User: The target is a Toprim domain-containing protein from a Thermoplasmata archaeon: MTRSRDQDRLDFIERLLDELREREADVAIIVEGSRDVTSLEALDVPGPIIKINVGSSLLNFCESVAREYASFIILTDWDRTGKQLAVRLEELLRSTGAEVNVIFRRRLGGSLPYQIHDVESIHGHVERLRNAVGIKERRPPPG

The starting design is an 88-residue minibinder: MTKIEIINAGLKAFGVDAEFKVEGGKVYFKHDGKWEEMKDPSDGQFALAFHLQDKILKKGKSEEEAEEFFDVLEYLQELMEEIYEEIQ

The two are predicted to dock like this:
């Protein structure tokens, strides 16, 4: 049997998720909210995964996380607001001397159906692909 | 140029041996000698991402070069969505 289109989509996104899973332990992922953290954790992506602190300025947030980590992957939403936020985070984090990966967000976003605009929805999308090809949802490993 | 022609020019510019066509109000994608229907915009958008990824991810590309490739990819994906809006 030839490989189905759903299998190609699943393999593509799982390979990207594997890059997150296999990243160095001191590389922090920045997301917009707690539901994004939950989505990534359900996909077996380990911490540190840090949501933006809405109780402080973006500059204060970036300075705070840059005291603890030197390398970041930005995973804000793929709508207009999330794109603008990614640009601001990149600028502010780099001003502290941190290494910032903004390319991963674009790689992941380009592989998603046009209806999916946020990190929160990725877990559900992967589950749908797994069901279509007969693979059960992966569970987070213990600790 | 039509939107489908722009998309195909993009594939050619990146050295991808594939093409799209619009026929009978439907979008088709040719790869490995076979035509396959792209039933909605996400099928075509994924085909673009899938077949361009090696060109975008090449070793030795600067971050600026990678950003430029993703600008092109996202533009072609936008055109794909617009094609489906037009053929409704």
């Amino acid at each position: 049997m030839t490989r189905s289109r759903d299998q190609d989509r699943l393999d593509f996104i799982e390979r990207l998720l594997d890059e997150l899973r296999e990243r160095e332990a001191d590389v922090a992922i920045i997301v917009e909210g707690s539901r994004d953290v939950t989505s990534l954790e359900a996909l077996d992506v380990p911490g540190p995964i840090i949501k933006i602190n809405v109780g402080s300025s973006l500059l204060n947030f970036c300075e705070s996380v840059a005291r603890e980590y030197a390398s970041f992957i930005i995973l804000t939403d793929w709508d207009r607001t999330g794109k603008q936020l990614a640009v601001r985070l990149e600028e502010l984090l780099r001003s502290t001397g941190a290494e910032v990966n903004v390319i991963f967000r674009r790689r992941l976003g380009g592989s998603l159906p046009y209806q999916i605009h946020d990190v929160e929805s990725i877990h559900g999308h992967v589950e749908r692909l797994r069901n279509a090809v007969g693979i059960k949802e992966r569970r987070p490993p213990p600790g | 140029m039509t939107k489908i022609e722009i998309i195909n020019a993009g594939l050619k510019a990146f050295g991808v041996d594939a093409e799209f066509k619009v026929e009978g109000g439907k979008v088709y994608f040719k790869h490995d000698g076979k035509w396959e229907e792209m039933k909605d915009p996400s099928d075509g958008q994924f085909a673009l991402a899938f077949h361009l990824q090696d060109k975008i991810l090449k070793k030795g590309k600067s971050e600026e070069e990678a950003e430029e490739f993703f600008d092109v990819l996202e533009y072609l994906q936008e055109l794909m969505e617009e094609i489906y809006e037009e053929i409704q």

Where do they meet?

Model: Mostly on target helices rich in arginine. The binder's third strand and second helix face the target's Arg5, Arg9, Phe12 and loop residue Tyr114, while its third helix lies along Arg94, Ile103, Arg106 and Arg107. All structures and binding outcomes here are computed, not measured.

User: What comes of swapping the binder's glutamate 36 to alanine, phenylalanine 70 to valine and glutamate 74 to threonine?

Model: This design is predicted to destabilize the complex, so the start remains the incumbent. Position 36, on the strand, loses its salt bridge to target Arg5. On the third helix, Thr74 reduces a salt bridge with target Arg106 to a hydrogen bond, while Val70 keeps the same neighbors with less surface.

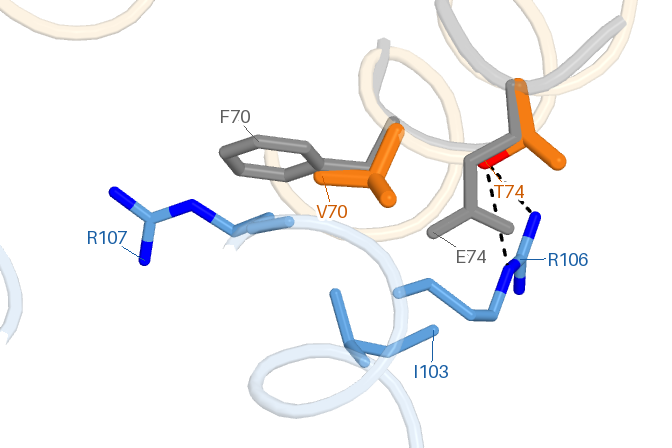
Phenylalanine 70 to valine and glutamate 74 to threonine near target Ile103, Arg106 and Arg107, with old side chains gray, new ones orange and target residues blue. Dashes in these pictures mark polar contacts in a single prediction; the description keeps to bonds found in a majority of the models.

User: What about alanine 49 to lysine, glutamate 74 to glutamine and glutamine 77 to asparagine?

Model: Strong destabilization is predicted. Lys49, on the second helix, reaches target Gly110 and the Leu112 backbone, but brings positive charge toward a positive surface. Gln74 gives up the salt bridge to target Arg106, and the shorter Asn77 loses the hydrogen bond to Gly110's backbone.

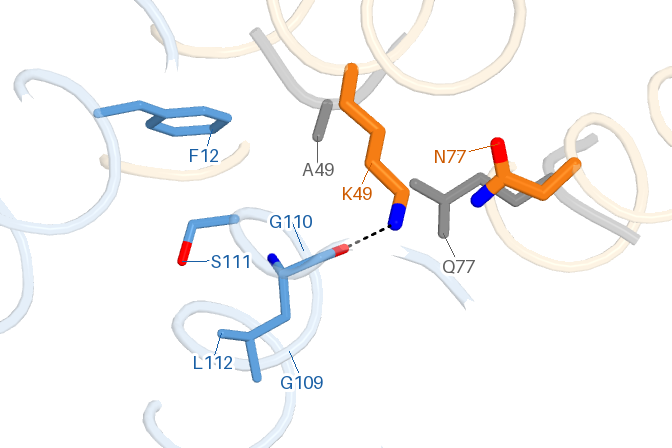
Alanine 49 to lysine and glutamine 77 to asparagine, with target Phe12, Gly110 and Leu112.

User: And glutamate 81 to leucine?

Model: That swap is predicted to stabilize the complex and enters the incumbent. On the third helix, glutamate only grazes target Tyr114, whereas leucine rests against it, probably giving the ring a better nonpolar partner.

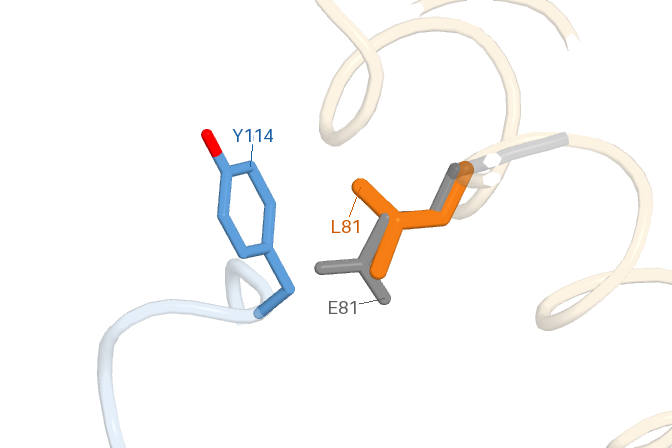
Glutamate 81 to leucine beside target Tyr114.

User: How do glutamate 67 to asparagine and glutamate 68 to lysine fare?

Model: The pair is predicted to stabilize the complex, and both carry forward. Asn67 removes a negative charge near target Glu90 and adds a hydrogen bond to Arg106, though contact with Ile103 fades. Position 68 has no lasting contact either way, so Asn67 is the likelier cause, but neither is tested alone.

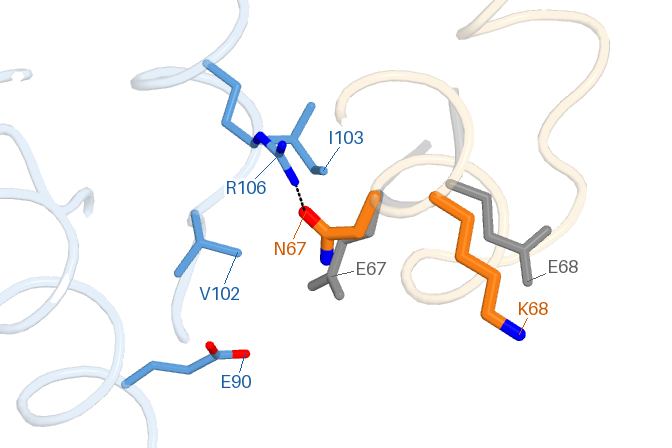
Glutamate 67 to asparagine and glutamate 68 to lysine, with target Glu90, Ile103 and Arg106.

User: Aspartate 54 to glutamine, phenylalanine 70 to glutamine and glutamate 74 to tyrosine?

Model: These are predicted to destabilize the complex greatly. Salt bridges vanish from position 54 to target Arg15 and from position 74 to target Arg106. Gln70 and Tyr74 hydrogen-bond to Arg106's backbone, apparently poor compensation for the lost charges and phenyl ring.

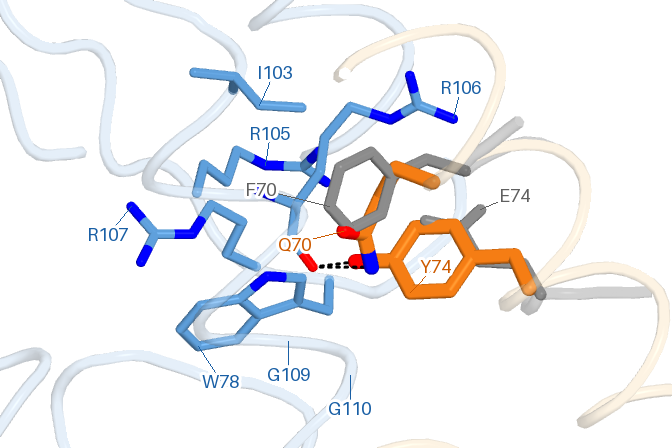
Phenylalanine 70 to glutamine and glutamate 74 to tyrosine near target Ile103, Arg106 and Arg107.

User: What does tyrosine 84 to histidine do?

Model: Predicted stability hardly moves, and the incumbent stays. Neither ring at this third-helix position holds a contact with the target.

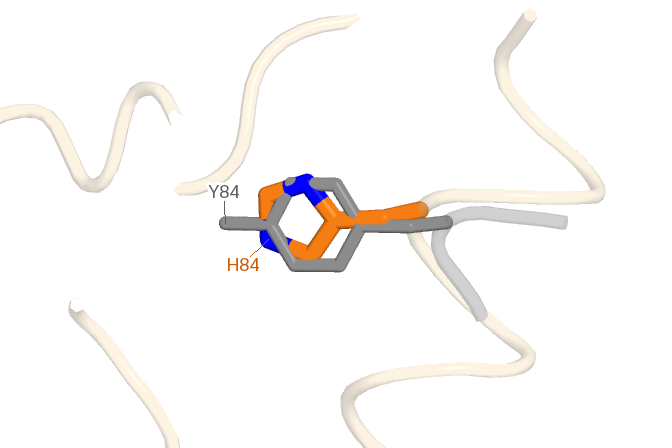
Tyrosine 84 to histidine, with no target residue near enough to draw.

User: Take alanine 49 to isoleucine, aspartate 71 to tyrosine and glutamine 77 to alanine.

Model: The prediction is a much less stable complex. Ile49 gains contact with target Gly110, but Ala77 cannot hydrogen-bond to that glycine's backbone, and Tyr71 merely brushes target Arg106, where aspartate forms a salt bridge.

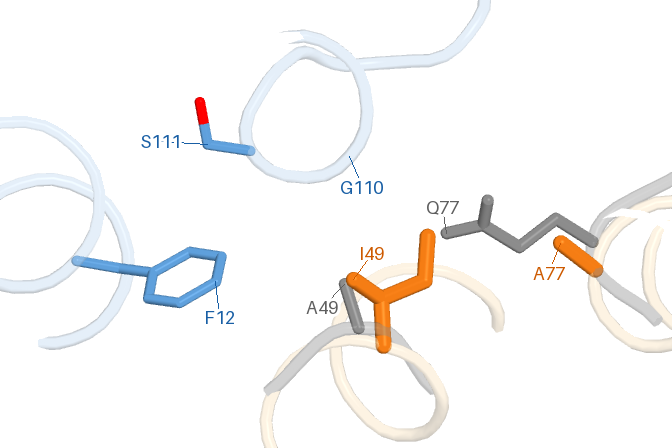
Alanine 49 to isoleucine and glutamine 77 to alanine, with target Phe12, Gly110 and Ser111.

User: Methionine 38 to glutamate, phenylalanine 50 to isoleucine and phenylalanine 70 to tyrosine?

Model: Together they are predicted to destabilize the complex. Glu38, in a loop, pairs with target Arg5, but binder Glu36 and Glu37 lose their bonds to it. Ile50 largely gives up the ring's packing against target Asp8 and Phe12, while Tyr70 keeps phenylalanine's partners.

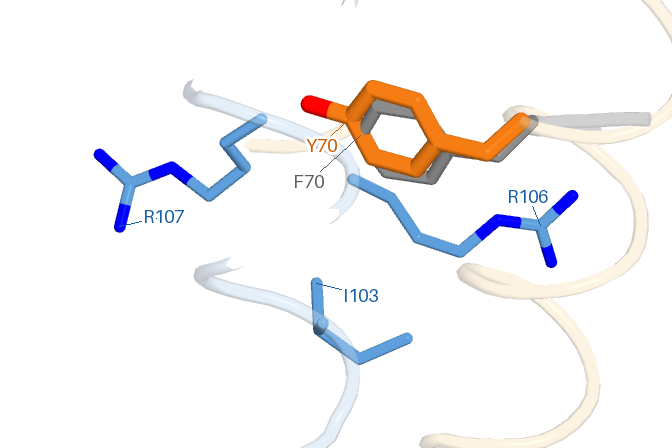
Phenylalanine 70 to tyrosine near target Ile103, Arg106 and Arg107.

User: How about glutamine 53 to isoleucine, glutamate 63 to aspartate and isoleucine 87 to leucine?

Model: This design is predicted to stabilize the complex and becomes the incumbent. Ile53, on the second helix, loses a hydrogen bond to target Arg107's backbone but still lies against Phe12 and Arg107, where a hydrophobic side chain may fit better. Asp63 keeps the salt bridge to target Arg94, Leu87 is away from the interface, and binder Phe70 gains a backbone hydrogen bond to target Arg106.

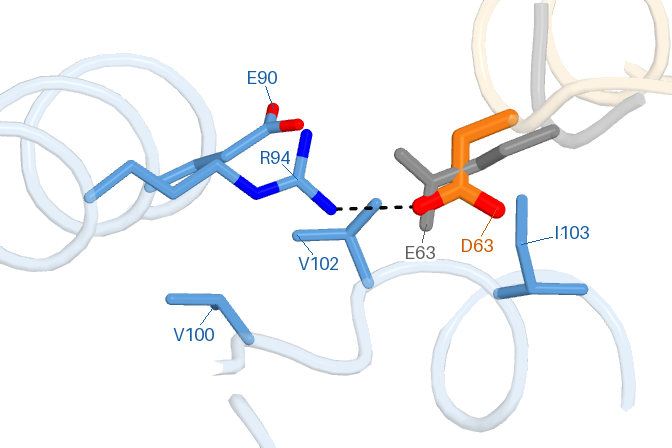
Glutamate 63 to aspartate near target Glu90, Arg94 and Ile103.

User: Glutamate 37 to aspartate with leucine 57 to threonine?

Model: They leave predicted stability about level and are not kept. Position 37 bonds to target Arg5 through its backbone, which any such swap preserves, and Thr57 still touches target Arg107. Gains and losses elsewhere seem to cancel.

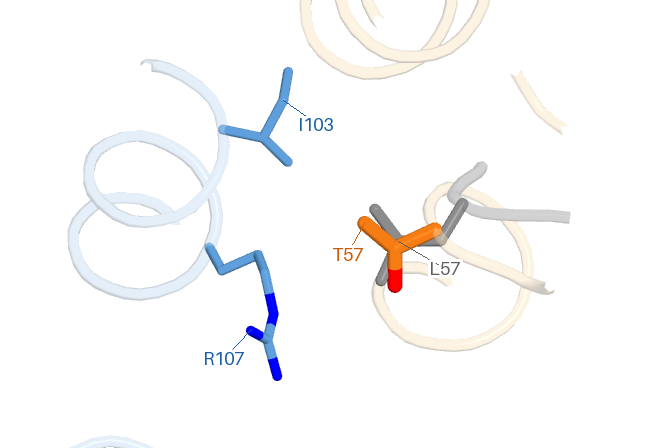
Leucine 57 to threonine near target Ile103 and Arg107.

User: What about leucine 81 to methionine?

Model: No real change is predicted, so leucine stays. Methionine also covers target Tyr114, suggesting that nonpolar character matters more here than exact shape.

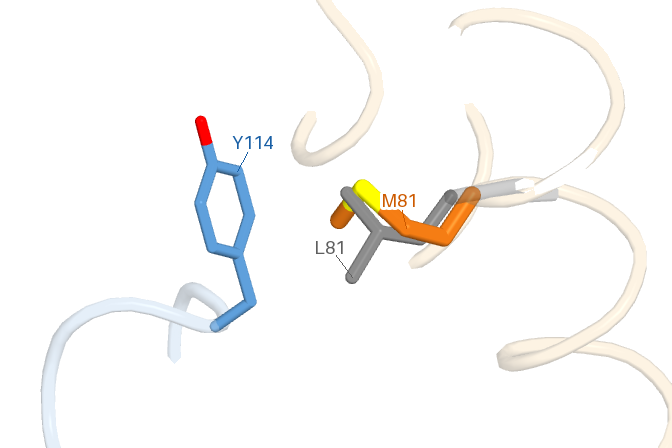
Leucine 81 to methionine beside target Tyr114.

User: And proline 41 to valine?

Model: The complex is predicted to be about as stable, and proline remains. Both small nonpolar residues on the second helix meet target Tyr114, although binder Ser42 loses touch with that ring.

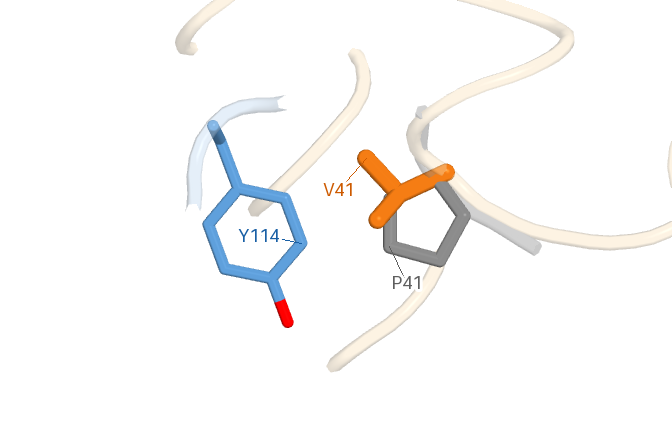
Proline 41 to valine beside target Tyr114.

User: Alanine 49 to tyrosine, isoleucine 53 to glutamine and glutamate 74 to glutamine?

Model: That combination is predicted to destabilize the complex. Tyr49 spreads across target Phe12, Arg107, Gly110 and Ser111, but binder positions 53 and 57 lose Arg107, perhaps crowded out. Gln74 also trades salt bridges with target Lys83 and Arg106 for a hydrogen bond to Arg106.

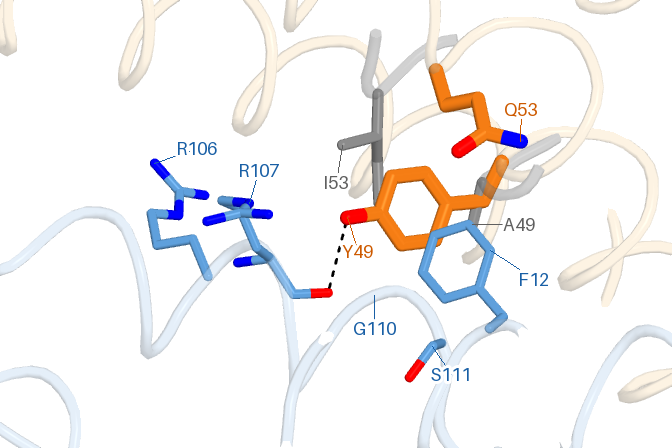
Alanine 49 to tyrosine and isoleucine 53 to glutamine, with target Phe12, Arg107 and Gly110.

User: What happens with proline 41 to phenylalanine, aspartate 63 to asparagine and phenylalanine 70 to tryptophan?

Model: A large destabilization is predicted. The binder shifts: Asn63 loses the salt bridge to target Arg94, and Trp70 no longer meets Ile103. Phe41 still touches target Tyr114, though the bigger rings may disturb the fit.

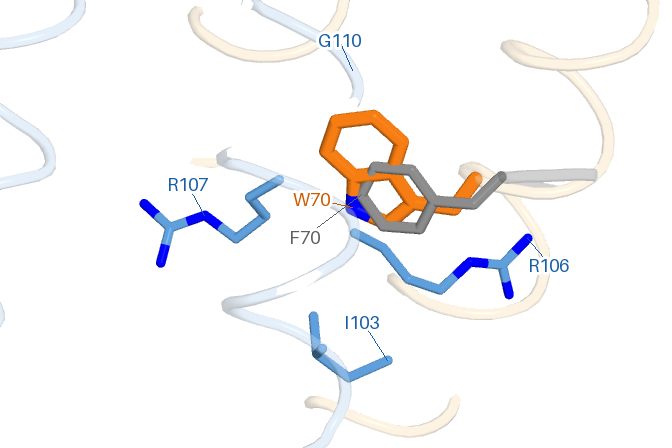
Phenylalanine 70 to tryptophan, with target Ile103, Arg106 and Arg107.

User: Aspartate 40 to serine and phenylalanine 70 to proline?

Model: The pair is predicted to destabilize the complex sharply. Loop position 40 has little contact to lose. Pro70 drops target Ile103 and Arg107 and may distort its helix, which could explain why binder Glu74 loses its salt bridge to target Arg106.

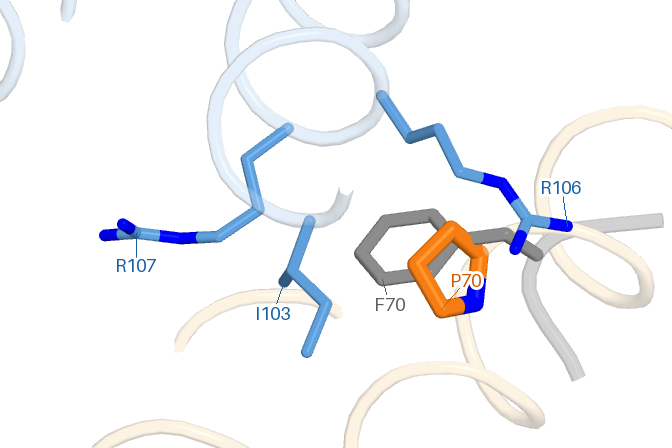
Phenylalanine 70 to proline, with target Ile103, Arg106 and Arg107.

User: Glutamine 45 to aspartate and phenylalanine 70 to aspartate?

Model: Predicted stability falls steeply. The binder docks differently, with Asp45, previously grazing target Gly110 and Tyr114, at target Ser57 and Leu58, and Asp70 paired with target Arg80. A small acid probably cannot replace a ring lying on Ile103 and the arginines' nonpolar stems.

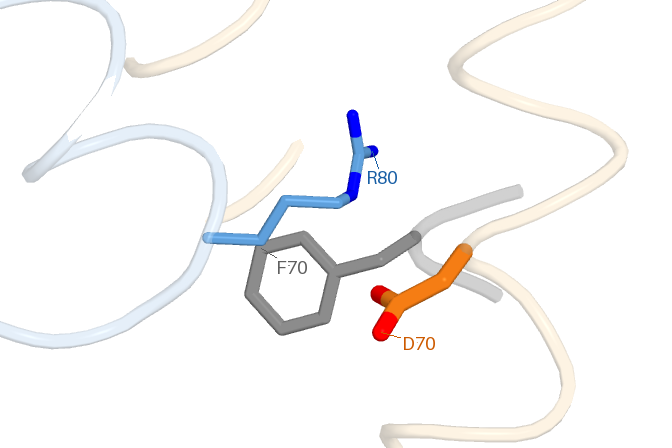
Phenylalanine 70 to aspartate with target Arg80, the old binder laid onto the new pose.

User: What does serine 42 to glutamate do?

Model: It is predicted to be roughly neutral and is not adopted. This second-helix residue keeps its contacts with target Arg9, Pro113 and Tyr114, and adds a hydrogen bond to Gln115 without evident benefit.

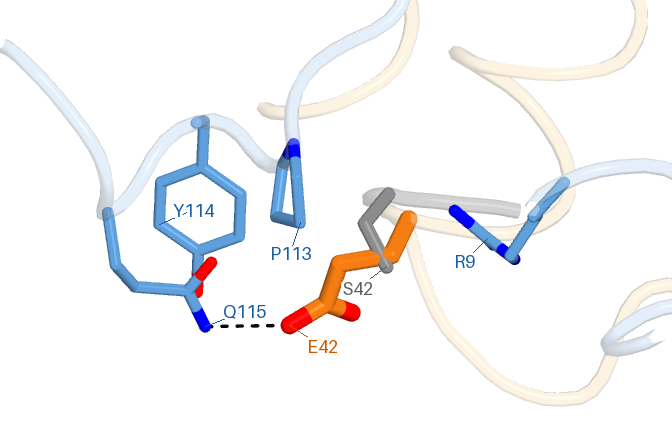
Serine 42 to glutamate near target Arg9, Pro113, Tyr114 and Gln115.

User: Alanine 66 to methionine?

Model: The incumbent stands, with predicted stability essentially unchanged. Met66 reaches from the third helix to target Ile103, but binder Asp63 and Phe70 lose that residue, so the packing seems merely redistributed.

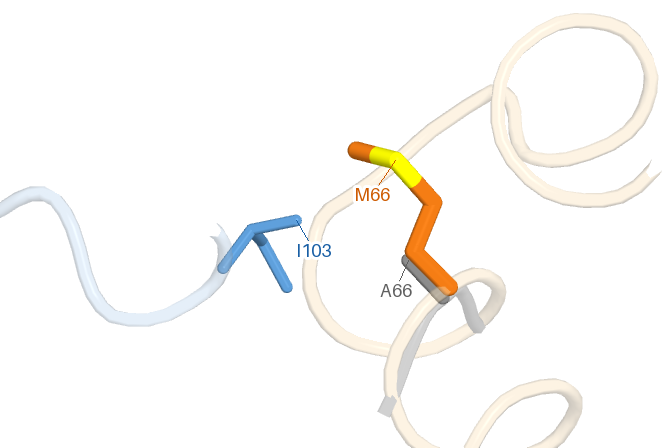
Alanine 66 to methionine beside target Ile103.

User: And aspartate 63 to glutamate?

Model: This reversal is predicted to make little difference, so aspartate stays. Either acid pairs with target Arg94 and sits near Glu90. The earlier three-swap gain therefore probably owes little to position 63, leaving Ile53 the likeliest contributor.

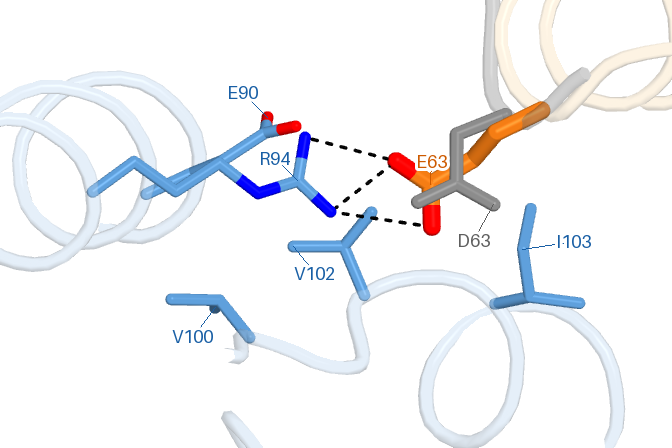
Aspartate 63 to glutamate near target Glu90, Arg94, Val102 and Ile103.

User: Which design is best overall?

Model: The incumbent, carrying Ile53, Asp63, Asn67, Lys68, Leu81 and Leu87, is predicted to form a far more stable complex than the start, with a confidently modelled interface: MTKIEIINAGLKAFGVDAEFKVEGGKVYFKHDGKWEEMKDPSDGQFALAFHLIDKILKKGKSDEEANKFFDVLEYLQELMLEIYEELQ

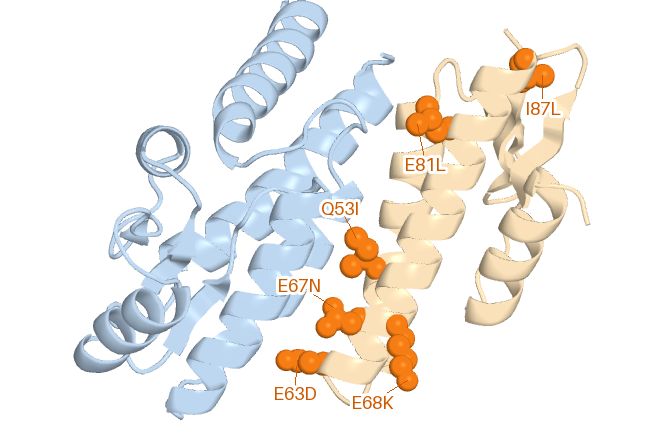
The final complex, target pale blue and binder pale orange, with side chains that differ from the start as orange spheres.

User: What does this target want from a binder?

Model: The predictions favor nonpolar packing flanked by acids. On the binder, that means Phe46, Phe50 and Ile53 against target Phe12, Phe70 across Ile103, Arg106 and Arg107, and leucine or methionine at 81 against Tyr114. Binder Glu36 and Asp43 serve target Arg5, with Asp43 also reaching Arg9. Either acid at 63 suits Arg94, and Asp71 and Glu74 hold Arg106. Neutral Asn67 bonds to Arg106 without repelling target Glu90, and binder Gln77 reaches the target's Gly110 backbone.

The predictions argue against replacing Phe70, neutralizing the salt-bridging acids, shortening Gln77 or enlarging Ala49, although those swaps all come in groups, so individual blame is uncertain. Extra contacts alone, as at binder positions 42 and 66, bring no predicted gain.